The target was a DUF302 domain-containing protein from Cyanophyceae, possibly a single domain of the full protein. Its site combined helices, strands and loops into a hydrophobic patch bordered by acidic side chains.

Target sequence: MILGRLVATVQRVSRYCLEQMVEVLPYYGVPTGEEITLFDPDILIICLPAPEQLYLQTDKPFILWSELEANFKLPIASNPAELAKMLRQTLQDFN

Starting minibinder, 74 residues: MTIFEAKGLIAQQAYEVAYNGVTVPAARALVRDLKAALEYFEGEGDKRPEAQDVLRRLRNRRAYFEHMIRKLLQ

All structures and changes in binding described here came from computation, not experiment. At the start, binder helix 1 lay against target Leu18, Val24 and Pro26. Helix 3 covered target Leu25 and Phe39 and reached the acidic Glu23, Glu35, Asp40 and Asp42.

The first variant carried Ala14→Glu in helix 1, where the alanine had rested on target Val24. Owing to this replacement, the predicted complex weakened. No reliable binding pose emerged, perhaps because a carboxylate was costly to bury beside a hydrophobic side chain.

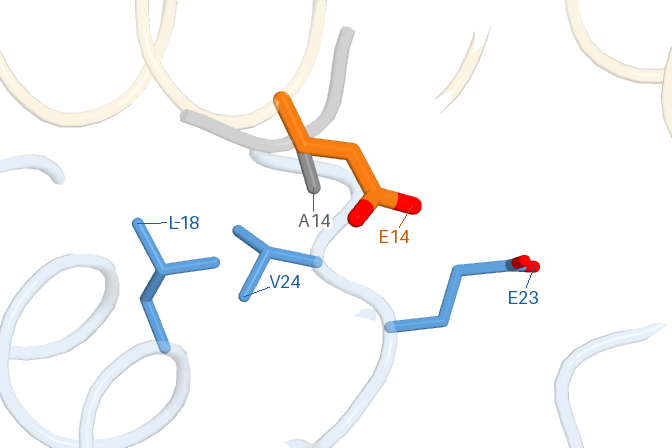
Binder Ala14→Glu, with the old side chain in gray, the new one in orange, and target Leu18, Glu23 and Val24 in blue. These views use one predicted model apiece and draw its polar contacts as dashes; only those that persist from model to model count as bonds in the text.

Ala63→Phe enlarged a helix 3 residue that touched target Leu38. If tested, this variant was expected to come out level with the running best. The ring met the same leucine and found no new partner, so the extra bulk apparently added little. Alanine stayed.

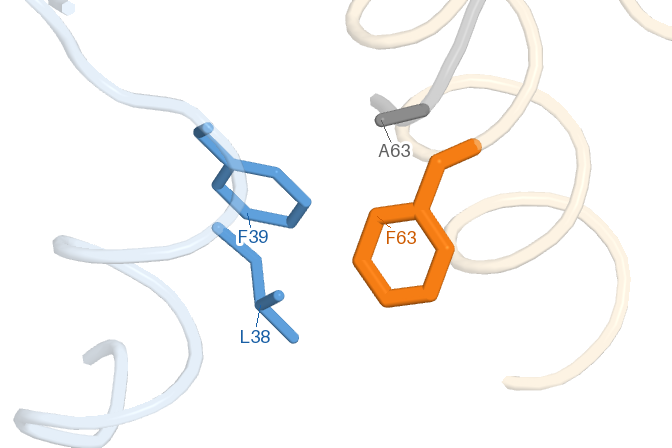
Binder Ala63→Phe beside target Leu38 and Phe39.

Arg61→Glu reversed a charge in helix 3. The arginine had formed a salt bridge with target Glu23, lain against Leu25 and hydrogen-bonded to the Val24 backbone. As long as this replacement was included, the binder was predicted to underperform the running best. Its placement became uncertain, plausibly because attraction to Glu23 had turned into repulsion.

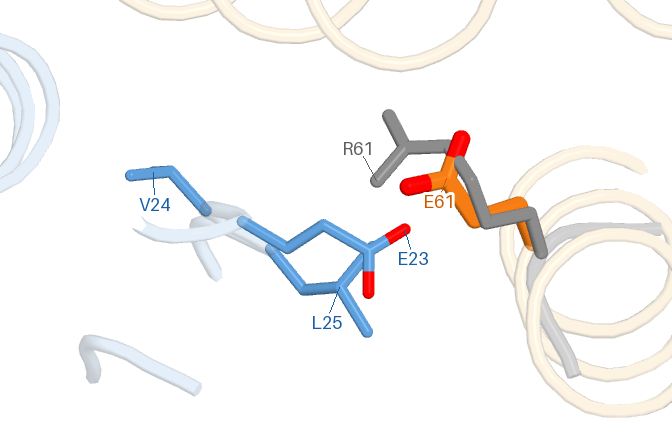
Binder Arg61→Glu with target Glu23, Val24 and Leu25.

Tyr64→Pro replaced a helix 3 residue that covered target Leu25 and Phe39 and hydrogen-bonded to the Pro26 backbone. Compared with the running best, it produced looser binding in the model, with no dependable pose. Proline offers much less packing surface and lacks the amide hydrogen a helix uses, and either could have mattered.

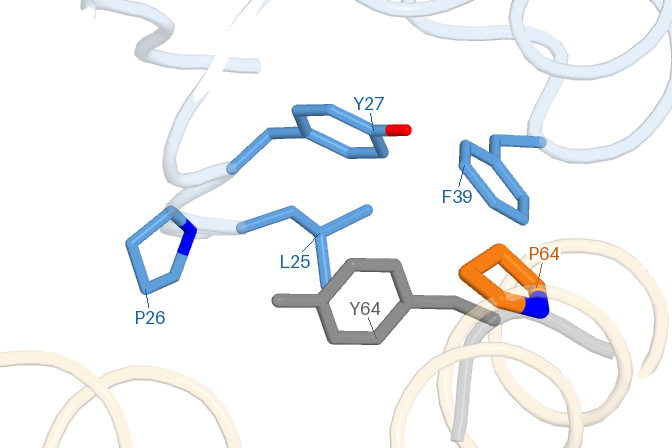
Binder Tyr64→Pro laid onto the earlier design's pose, with target Leu25, Pro26, Tyr27 and Phe39.

Arg61→Pro returned to the arginine that paired with target Glu23. The model suggested that it left affinity lower than before, and offered no clear arrangement of the chains. Both replacements at this position removed the salt bridge, a likely common cause, although proline may also have distorted the helix.

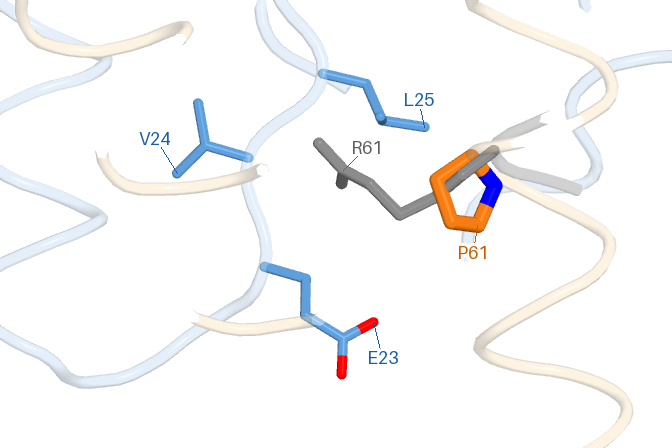
Binder Arg61→Pro near target Glu23, Val24 and Leu25.

Ala18→Ile put a branched side chain in helix 1, where alanine had touched target Ser14 and Leu18. The prediction: likely a better binder than the running best. Isoleucine kept those partners, added packing against target Gln11 and Pro26, and made backbone hydrogen bonds with Gln11 and Tyr28. Fuller coverage of this surface probably outweighed the packing lost by binder Tyr19 and Met68. This variant became the running best.

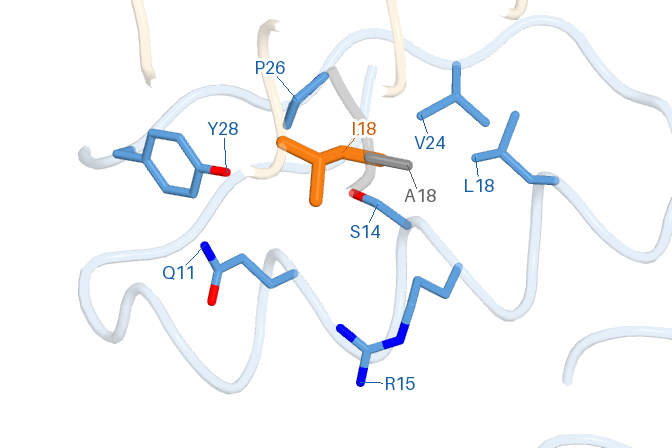
Binder Ala18→Ile among target Gln11, Ser14, Leu18, Pro26 and Tyr28.

Tyr64→Val was made on that background, in which the tyrosine contacted target Leu25, Tyr27 and Phe39. Owing to the replacement, the modelled complex weakened greatly and had no well-defined pose. Valine, like proline, is short and poorly suited to helices. Hydrophobicity alone seemed insufficient here without the reach of the ring.

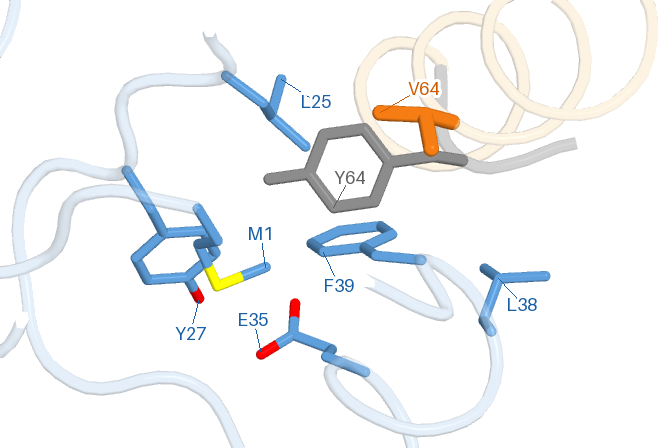
Binder Tyr64→Val with surrounding target residues, including Leu25, Tyr27 and Phe39.

Asn60→Trp changed a helix 3 residue that leaned on target Phe39 and hydrogen-bonded to its backbone. If tested, the variant was expected to fall far behind the running best. It could not be placed reliably on the target, which suggested that the indole was too bulky for this close approach to the backbone.

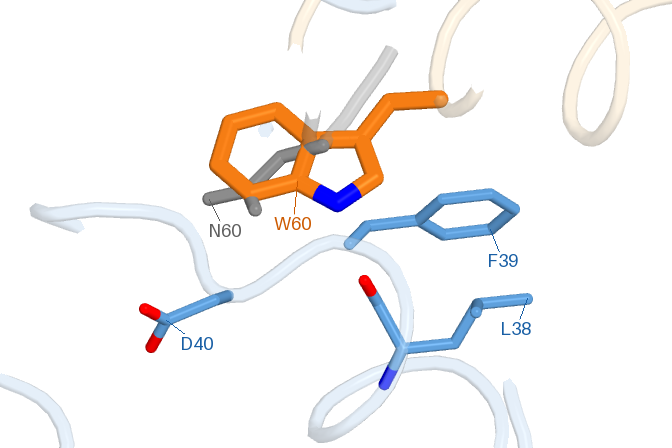
Binder Asn60→Trp beside target Leu38, Phe39 and Asp40.

Met68→Asp introduced an acid in helix 3, where methionine had only grazed target Glu35. With this replacement included, the binder was predicted to trail the running best. Aspartate made no lasting target contact, and binder His67 lost its hydrogen bond to Glu35. Repulsion between the carboxylates was a reasonable explanation.

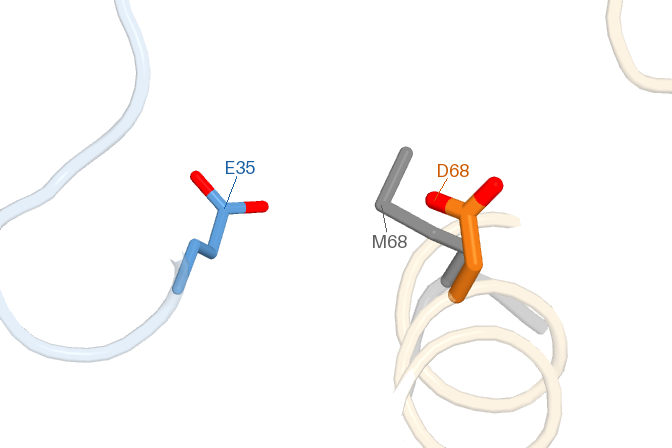
Binder Met68→Asp near target Glu35.

Ala14→Gly removed the methyl group that sat against target Val24. Compared with the running best, it produced about equivalent computed binding and was not kept. Glycine scarcely reached the valine. Taken with the glutamate variant, this implied that staying small or uncharged mattered more here than the methyl contact did.

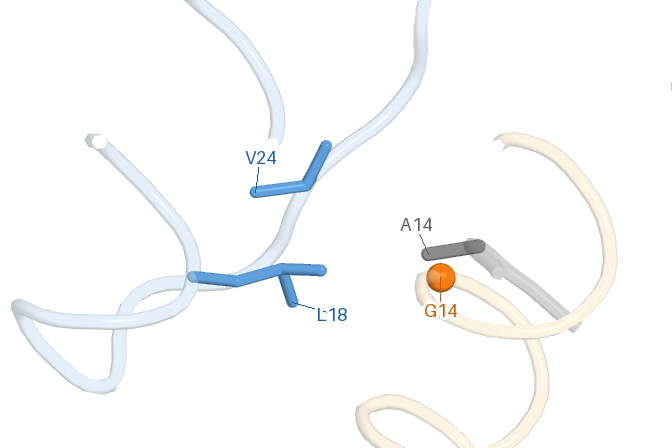
Binder Ala14→Gly with target Leu18 and Val24.

His67→Phe exchanged rings in helix 3, where histidine had hydrogen-bonded to target Glu35 and lain against it and Leu38. The model suggested that affinity stayed about where it was. Phenylalanine contacted target Glu34, Glu35 and Leu38, so broader packing may have offset the missing hydrogen bond. Histidine was retained.

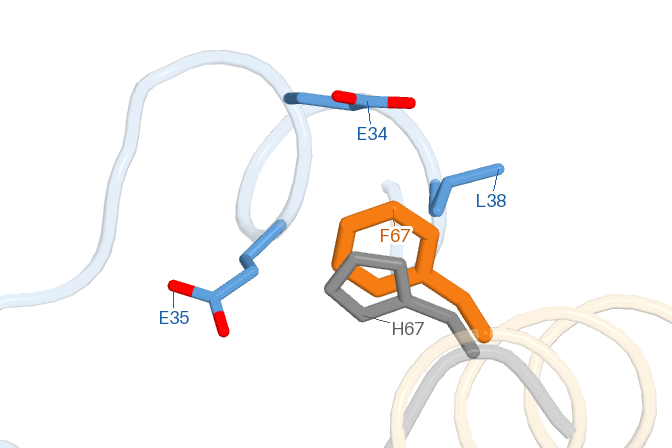
Binder His67→Phe alongside target Glu34, Glu35 and Leu38.

Met68→Gln placed a neutral amide where methionine had brushed target Glu35. The computed outcome: likely a stronger binder than the running best. Glutamine hydrogen-bonded to Glu35, presumably helped by having the length and donor group that aspartate lacked. Binder Arg61 gained packing against target Phe39, as did Tyr64 against Glu35, while binder Ala63 left Leu38 and His67 lost its hydrogen bond. Gln68 was carried forward with Ile18.

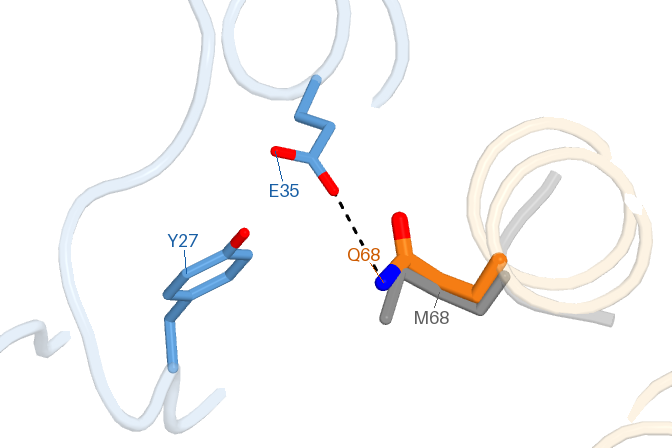
Binder Met68→Gln with target Tyr27 and Glu35.

Gln68→Lys then put a positive charge in place of the amide bonded to target Glu35. Owing to this replacement, the predicted complex weakened sharply. Yet lysine formed a salt bridge with Glu35 and a hydrogen bond to target Tyr27, while binder Lys71 lost its own bond to Tyr27. The neighbouring lysines may have competed, but the contacts did not explain so large a loss.

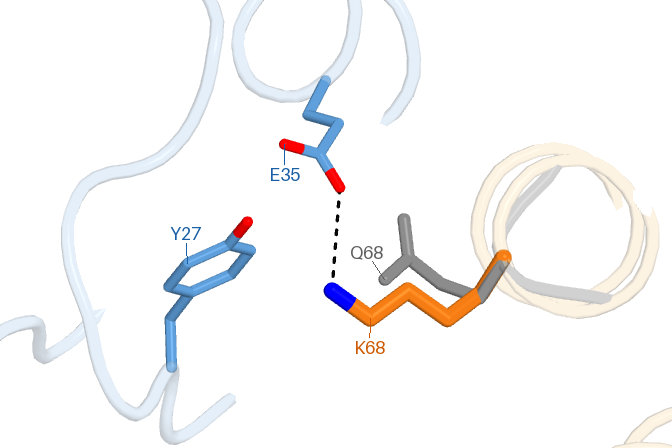
Binder Gln68→Lys with target Tyr27 and Glu35.

Lys7→Tyr altered a helix 1 residue that had no persistent contact with the target. If tested, this variant was expected to come out ahead of the running best. Tyrosine lay against target Glu23 and hydrogen-bonded to it. Binder Ala11 also reached Glu23, and binder Tyr15 met Val24 and Pro26, taking over target partners from Ile10, Ala14 and Val17. The gain could have come from the new bond or from this resettling of helix 1. Tyr7 joined the running best.

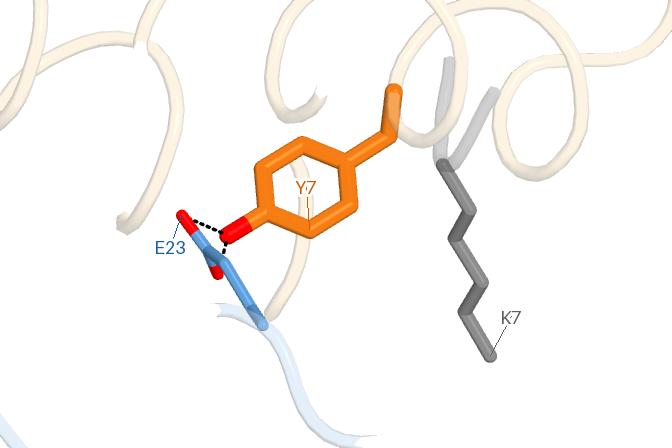
Binder Lys7→Tyr beside target Glu23, with the old binder laid onto the new pose.

Tyr19→Phe removed a hydroxyl in helix 1. The tyrosine had hydrogen-bonded to target Arg15, touched Gln11 and made backbone hydrogen bonds with Gln11 and Tyr28. As long as phenylalanine was included, the binder was predicted to track the running best closely. Only the Arg15 bond disappeared, so it probably contributed little. The replacement was not adopted.

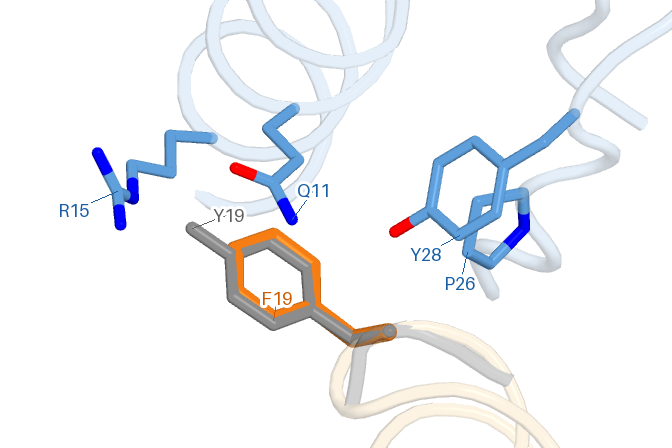
Binder Tyr19→Phe among target Gln11, Arg15, Pro26 and Tyr28.

Arg57→Asn changed a helix 3 residue that by then formed a salt bridge with target Asp42. Compared with the running best, it produced far looser predicted binding and no trustworthy pose. A short, neutral amide presumably could not replace the long reach of arginine toward this acidic loop.

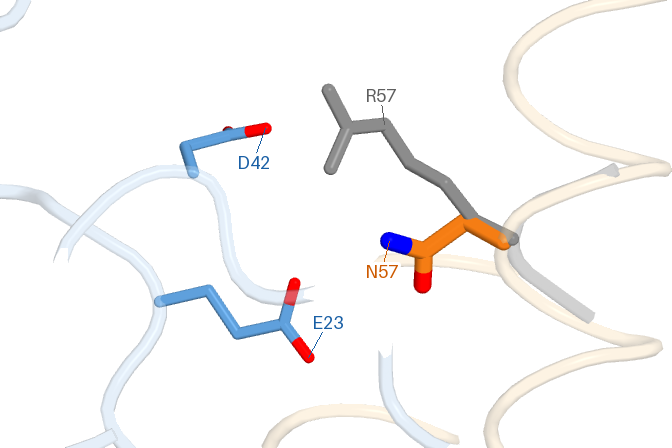
Binder Arg57→Asn laid onto the earlier design's pose, with target Glu23 and Asp42.

The best design overall carried Lys7→Tyr/Ala18→Ile/Met68→Gln. It was predicted to bind far better than the starting design, and its interface was modelled with confidence.

Final sequence: MTIFEAYGLIAQQAYEVIYNGVTVPAARALVRDLKAALEYFEGEGDKRPEAQDVLRRLRNRRAYFEHQIRKLLQ

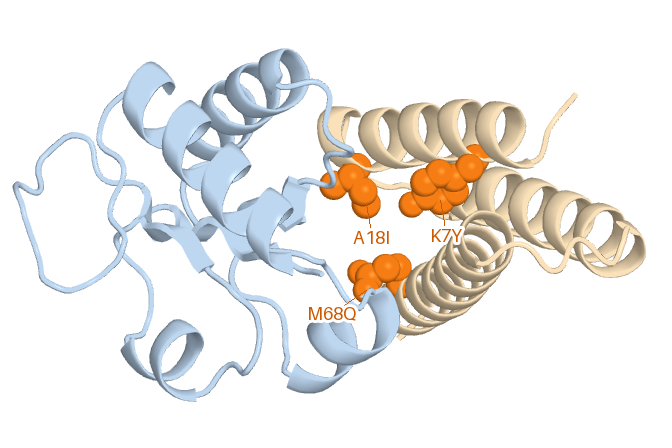
The whole final complex, with the target in pale blue, the binder in pale orange and the side chains that differ from the start as orange spheres.

For this target, the predictions favored a hydrophobic centre flanked by partners for the acidic border. At the centre, they preferred a large aromatic at binder position 64, where tyrosine finally spanned target Met1, Leu25, Glu35, Leu38 and Phe39. They also preferred a branched hydrophobe at position 18, which ended against target Leu25 and Pro26. At the border, they favored arginines at binder positions 57 and 61, paired with target Asp42 and Glu23, and neutral hydrogen-bond donors at 7 and 68, facing Glu23 and Glu35. Binder Tyr15 and Phe65 added packing, and Arg56 and Lys71 added salt bridges, though none of these was varied.

The predictions tolerated glycine at binder position 14 and phenylalanine at 19, 63 or 67, without clear gain. They disfavored acids at 14, 61 and 68, proline at 61 or 64, shorter side chains at 57 or 64, tryptophan at 60, and lysine at 68 despite its salt bridge.